Reshaping a minibinder for a Neisseria lipoprotein

The target was a Neisseria protein containing an ABC-type transport auxiliary lipoprotein component domain. The site lay across several strands, their neighboring loops and the start of a helix, mixing exposed tyrosines with charged side chains.

Target sequence: MKKLLLPLAAAFLLAACATPQTNYFTLPDSTFQMPEHTRGKTETALRVVPAEPLNRGGLAYRSDAFRLDYARNHLWAQPLDQAAAARFANEFNRMDTGRYFVPAHQSKAAQSATIYLEAFQGSYLGSTLVEGYIRSDSGSRRFRAETPQQGDGYEAMLESLSQGVSAAAAQIYGR

Starting binder, 81 residues: DSFRLELTDEEADHLIDVAKKTPNSRVYLEQIFEERNIDPESFVRRLKKRAGKDRALIEKIAKVAKGFNPELYEALEALLA

Folding the sequences together gives this model.
């Protein structure tokens, strides 16, 4: 009884110490920066609607042509819809001359645009994919940015995803 | 006495295929080994059987494992010795 109880207690302690820790990741450039010069520009509320599986919090990784995995212990530090809205708004505001974009949860503007984010993922191919379309009163435009990853690991994947947002924004603006 | 999952041959082959074909194999390997508490010995047995002569692949996986799974790293280094 004593011999059995002691190994069992040690096993519980080791199992508790060996439990994987949850890692929280930020998307680079996802803190919204209000533009300094907005005179003569129309404020546009920007919303991002990720495909439902993307909105579950886990980082997405394509492990083959048919398999997309969502991490259980590698999570977005903030909801992806909010992080992506800030990230896209920051990028658009570097490019647009007639409008400035504010994340929808921070805007009361009558004008709005919605990004439907269909893919936001790393890949076994060594790249990330940022894919979807933007819809507004002026119409809709699709984007598809596949961006090579510079190195391995989640940090390199996140930098590649952020570069993918820049590329997607360039596509939206015809660049 | 740990509560570890043994990989099926299919699961192990998939991990090996990803490691072989991608420059960013750490993202997937780290996710699977850490989240599922996978037995490194199970994986190394399958890797030896399927690709034991592919030293470049074993070295690639060992380099990746060094960053997240010391037990897997040591088992792979032993396979290379």
């Amino acid at each position: 009884m004593k011999k059995l109880l002691l190994p069992l207690a040690a096993a519980f302690l080791l199992a508790a110490c060996a439990t994987p820790q949850t890692n929280y990741f930020t998307l680079p450039d996802s803190t919204f920066q209000m533009p300094e010069h907005t005179r003569g520009k129309t404020e546009t509320a920007l919303r991002v609607v990720p495909a439902e599986p993307l909105n579950r919090g886990g980082l997405a990784y394509r492990s083959d042509a048919f398999r997309l995995d969502y991490a259980r212990n590698h999570l977005w530090a903030q909801p992806l819809d909010q992080a992506a809205a800030a990230r896209f708004a920051n990028e658009f505001n570097r490019m647009d001359t007639g409008r400035y974009f504010v994340p929808a949860h921070q805007s009361k503007a009558a004008q709005s645009a919605t990004i439907y984010l269909e893919a936001f993922q790393g890949s076994y191919l060594g790249s990330t994919l940022v894919e979807g379309y933007i819809r507004s009163d002026s119409g809709s435009r699709r984007f598809r940015a596949e961006t090579p990853q510079q190195g391995d690991g989640y940090e390199a994947m996140l930098e590649s995803l952020s570069q993918g947002v820049s590329a997607a924004a360039a596509q939206i603006y015809g660049r | 006495d740990s509560f570890r999952l043994e990989l099926t041959d299919e699961e192990a082959d998939h991990l090996i295929d990803v490691a072989k074909k991608t420059p960013n194999s750490r993202v997937y390997l780290e996710q699977i080994f850490e989240e599922r508490n996978i037995d490194p010995e199970s994986f190394v047995r399958r890797l030896k059987k399927r690709a034991g002569k592919d030293r470049a692949l074993i070295e690639k996986i060992a380099k990746v494992a060094k960053g997240f799974n010391p037990e897997l790293y040591e088992a792979l280094e032993a396979l290379l010795a």

All structures and binding effects here were computed, so read them as predictions rather than measurements.

The binder met the site mainly through its second helix and the loop before it. Each round made several substitutions in the template, the best design so far, and they were carried forward only if the variant improved on it.

1. The first round changed P to L at position 23, V to I at position 27 and E to T at position 30. P23 had rested on target G126, V27 on target Y61, G153 and Y154, and E30 on target H74. The variant was a poorer predicted binder. It had no reliable bound pose, so no new contacts could be assigned. Isoleucine may have crowded the valine's niche, but any of the three substitutions could have been responsible.

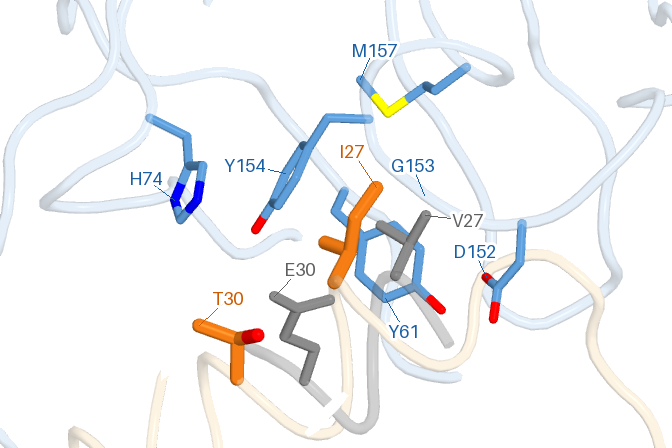
V to I at 27 and E to T at 30 near target Y61, H74 and Y154, with old side chains gray, new ones orange and target residues blue. Here and below, any dashes link polar atoms that lie close in one sampled model; the text goes by what most predictions agree on, which may be fewer bonds.

2. Next came T to L at position 22, P to N at position 23 and E to D at position 35. T22 had hydrogen bonded to the backbone of target Y124, P23 had touched target G126, and E35 had bonded to the backbone of target R72 and N73. The modelled interaction got weaker, and the placement became uncertain. Leucine lacks threonine's hydroxyl and aspartate has less reach than glutamate, so either may have cost hydrogen bonds.

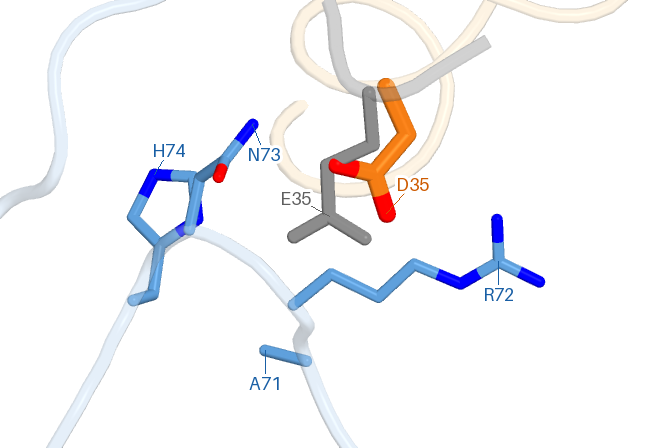
E to D at 35 beside target A71, R72 and N73, with the variant overlaid on the earlier pose.

3. This round combined V to I at position 27, E to H at position 34 and E to D at position 35. V27 had sat against the target's Y61 and Y154, E34 had grazed its P20 and H74, and E35 had lain along its A71 and R72. Together they were predicted to destabilize the complex. No dependable pose emerged, and although I27 and D35 had each now featured in two setbacks, neither had been tested alone.

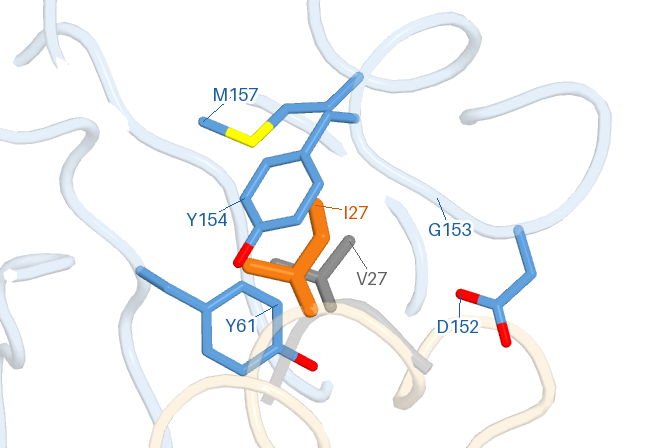
V to I at 27 among target Y61, G153 and Y154.

4. The substitutions were V to S at position 18, where valine had just brushed target S63, and E to H at position 35, where glutamate had engaged target A71, R72 and N73. The result was a better predicted binder and became the template. The pose shifted: S18 made no lasting contact, while H35 lay against target D69 and R72 and hydrogen bonded to the backbone of Y70. Binder Y28 also reached target Y124, though it left S63. Removing a negative charge near target D69 plausibly helped, but the two effects were not separated.

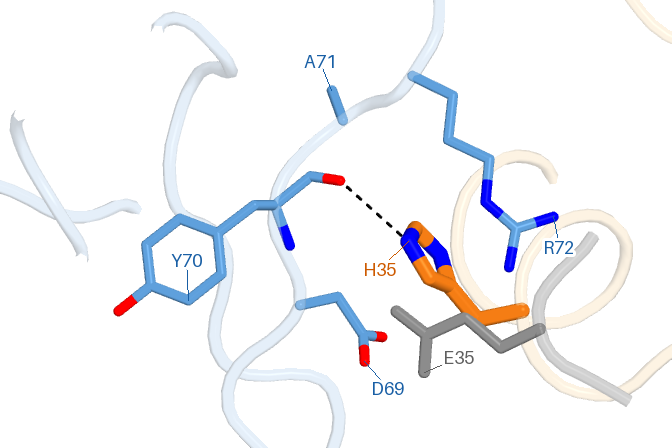
E to H at 35 near target D69, Y70 and R72, with the old binder overlaid on the new pose.

5. Here the changes were V to M at position 27, I to A at position 32 and H to D at position 35. V27 had nestled against target Y61, G153 and Y154, I32 had skimmed target S63, and H35 had contacted target D69, Y70 and R72. The modelled interaction weakened, leaving no trustworthy pose. Aspartate may have been repelled by target D69, and methionine may have been too long for the valine's space.

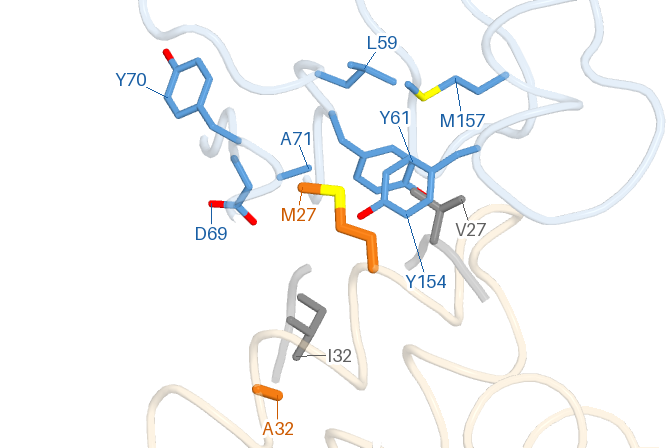
V to M at 27 and I to A at 32, with target Y61, D69 and Y154.

6. Two loop residues changed, T to Y at position 22 and P to R at position 23. They had leaned on target Y124 and G126, respectively. This was a much poorer predicted binder, and it could not be placed reliably. Both replacements were bulky, and losing proline may also have loosened the loop leading into the second helix.

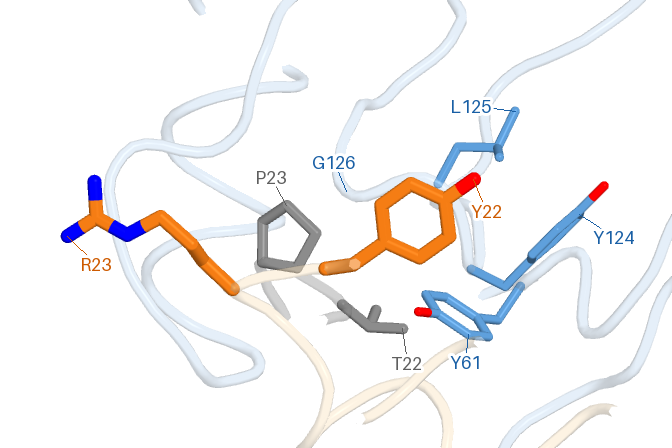
T to Y at 22 and P to R at 23 near target Y124, L125 and G126.

7. The next pair was R to Q at position 26 and F to W at position 68. R26 had hydrogen bonded through its backbone to target D152, while F68, in the fourth helix, had only grazed target P20. The pair was predicted to destabilize the complex greatly, and the pose was unresolved. Glutamine could have made the same backbone bond, so lost positive charge near D152, or tryptophan's bulk disturbing the binder's fold, seemed likelier causes.

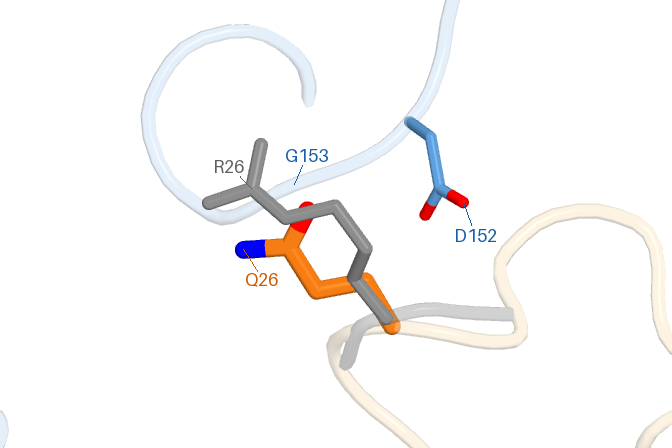
R to Q at 26 beside target D152 and G153.

8. This round made P to Y at position 23, R to I at position 26 and V to L at position 27. The original residues had met target G126, D152 and the Y61/G153/Y154 patch, respectively. The modelled interaction got far weaker, with no clear binding geometry. The variant had lost the loop's proline, dropped a positive charge and enlarged position 27, any of which might have mattered.

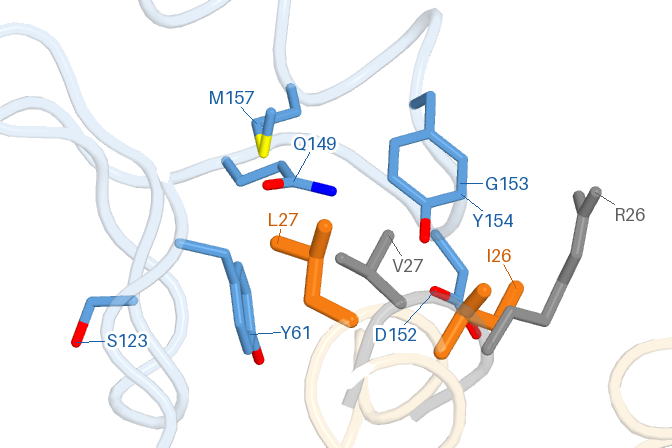
R to I at 26 and V to L at 27 near target Y61, D152 and Y154, with the variant overlaid on the earlier pose.

9. The substitutions were E to D at position 30, H to N at position 35 and E to A at position 41. E30 had bonded to target H74 and touched Y154, H35 had lain against target D69 and R72, and E41 had no stable target contact. Predicted binding was essentially unchanged, so the template stayed. D30 hydrogen bonded to both H74 and Y154, N35 bonded to R72 through its own backbone, and A41 remained uninvolved. Gains and losses may have cancelled.

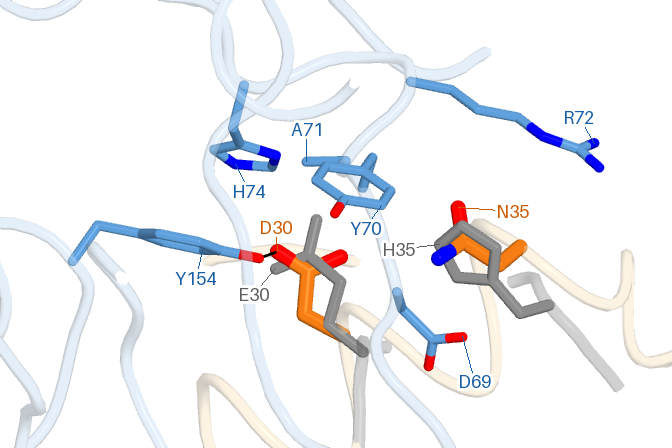
E to D at 30 and H to N at 35, with target D69, R72, H74 and Y154.

10. Then came T to Q at position 22, R to K at position 26 and Q to T at position 31. T22 had touched target Y124, R26 had bonded to target D152, and Q31 had contacted target Y61, A71 and Y154. The trio was predicted to stabilize the complex and was carried forward. Q22 added a hydrogen bond to target Y61, and K26 kept the backbone bond and the positive charge. T31 fitted against target Y61, D69, Y70 and A71 while hydrogen bonding to Y154. Threonine's compact, partly polar shape may have suited that spot, though the credit belonged to the set.

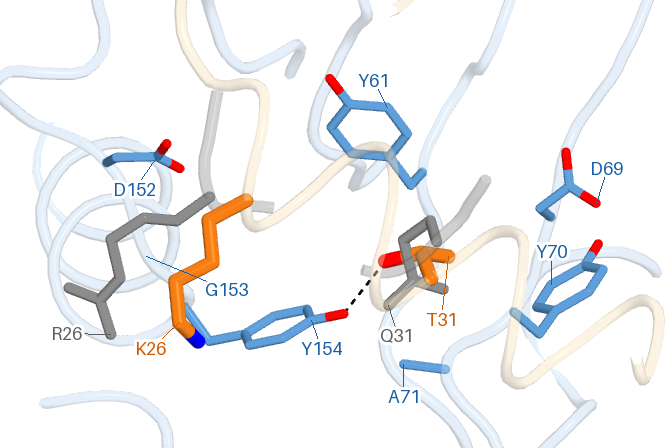
R to K at 26 and Q to T at 31, with target Y61, D69, D152 and Y154.

11. This round tried K to E at position 26 and R to M at position 36. K26 had made the backbone bond to target D152. R36, though near the like-charged target R67, had formed a salt bridge with target D69 and a hydrogen bond to S63. The outcome was a far poorer predicted binder without a credible pose. Glutamate probably repelled D152, and methionine could not have supplied the salt bridge.

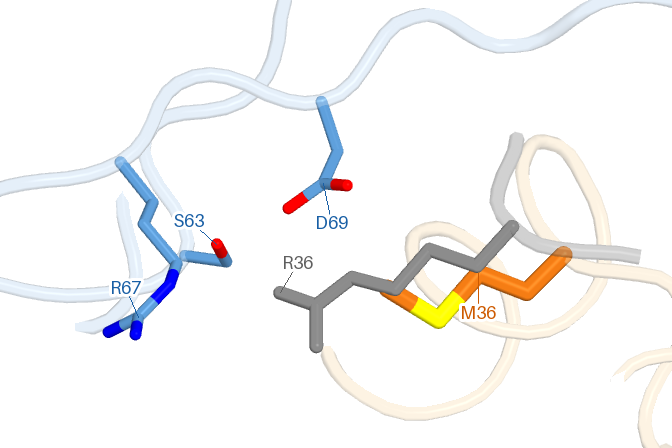
R to M at 36 near target S63, R67 and D69, with the variant overlaid on the earlier pose.

12. Two glutamates changed, E to S at position 30 and E to K at position 34. Both had hydrogen bonded to target H74, and E34 had also bonded to the backbone of target R72 and N73. The modelled interaction weakened sharply, and no pose could be trusted. Serine may have been too short to reach H74, while lysine would have brought positive charge close to R72.

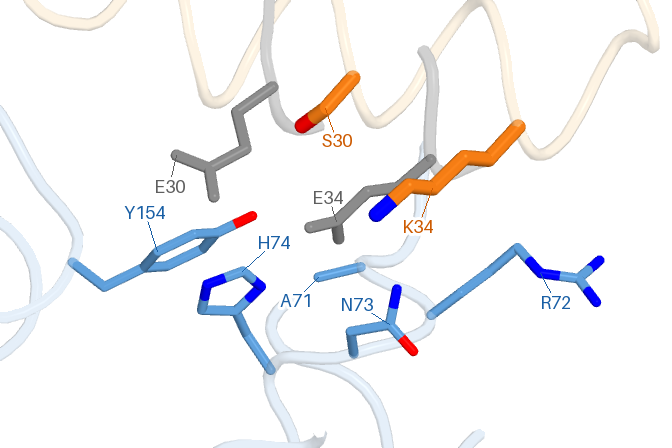
E to S at 30 and E to K at 34, with target R72, N73, H74 and Y154.

13. The round paired S to V at position 18, restoring the starting residue, with Y to F at position 28. S18 had lacked a lasting contact, and Y28 had rested on target Y61 and S63. The modelled interaction got stronger, and this variant became the template. Both V18 and F28 now touched target Y124, with F28 keeping its earlier partners, and binder E11 gained a salt bridge to target R67. A more hydrophobic surface against Y124 was a plausible reason, and it hinted that serine had not driven the gain in round 4.

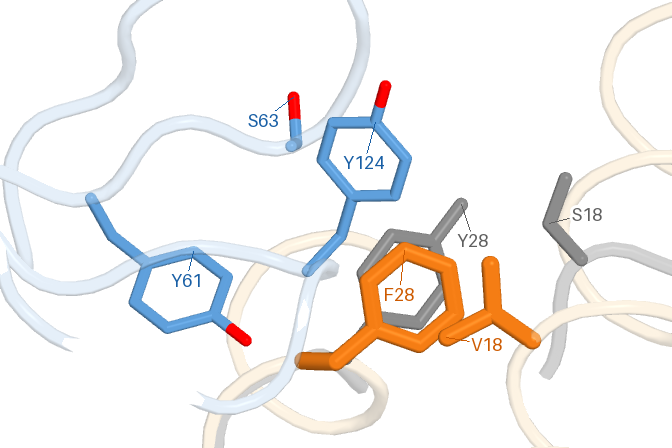
S to V at 18 and Y to F at 28, with target Y61, S63 and Y124.

14. Next were F to Y at position 3 and E to Q at position 34. F3 had lightly touched target R72, while E34 had lain against it and bonded to its backbone. The variant was a poorer predicted binder. Y3 held no stable contact and Q34 kept the glutamate's interactions, so the contacts explained little. Lost negative charge near R72 was one possibility.

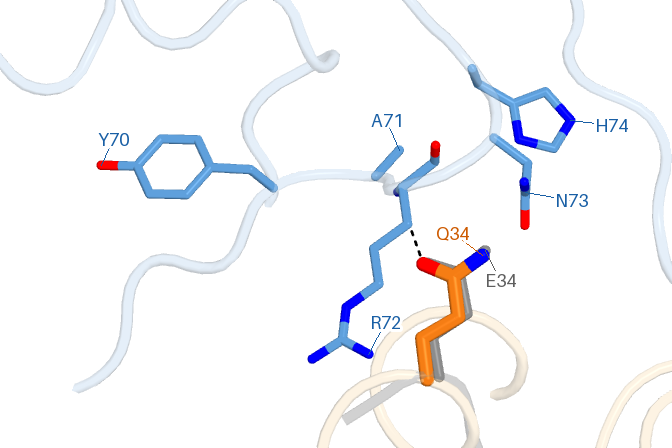
E to Q at 34 beside target A71, R72 and N73.

15. The substitutions here were F to G at position 28, T to V at position 31 and R to K at position 36. F28 had contacted target Y61, S63 and Y124, T31 had touched target Y61 and D69, and R36 had sat near target R67. They were predicted to destabilize the complex severely, and the pose was undetermined. Glycine removed a central aromatic ring and tends to weaken helices, making it the likeliest cause, though an unproven one.

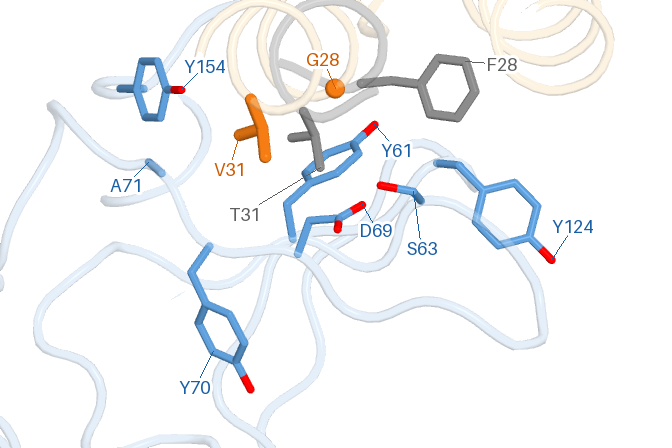
F to G at 28 and T to V at 31, with target Y61, D69 and Y124.

The best design came from round 13. It was a far better predicted binder than the start, with a confidently modelled interface, and it carried Q22, K26, F28, T31 and H35 as its differences.

Final binder: DSFRLELTDEEADHLIDVAKKQPNSKVFLETIFEHRNIDPESFVRRLKKRAGKDRALIEKIAKVAKGFNPELYEALEALLA

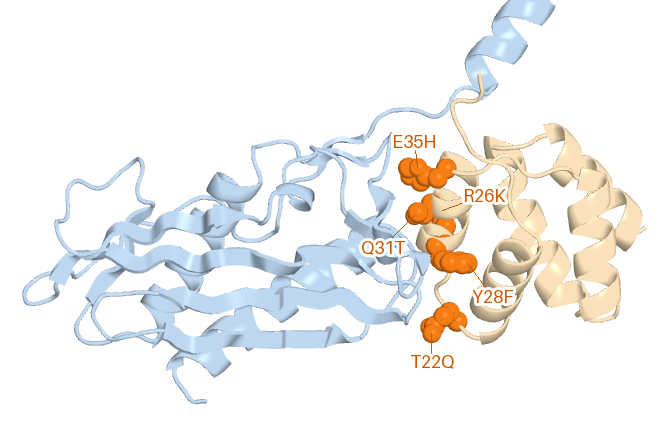
The final complex, with the target pale blue, the binder pale orange and side chains that differ from the start as orange spheres.

Although no substitution was tested alone, the predictions favored compact, largely hydrophobic packing around the target's Y61, Y124 and Y154: valine at binder positions 18 and 27, phenylalanine at 28 and threonine at 31. Around that center, they favored glutamine at 22, proline at 23, and a positive residue at 26, where the binder's backbone bonded to target D152. Facing the target's D69 to H74 stretch, they favored acids at 30 and 34, histidine or perhaps asparagine at 35, and arginine at 36. The changes to avoid, judging by the poorer predicted binders, were a larger side chain at 27, glycine at 28, aspartate at 35, and loss of the proline at 23 or the charges at 26 and 34.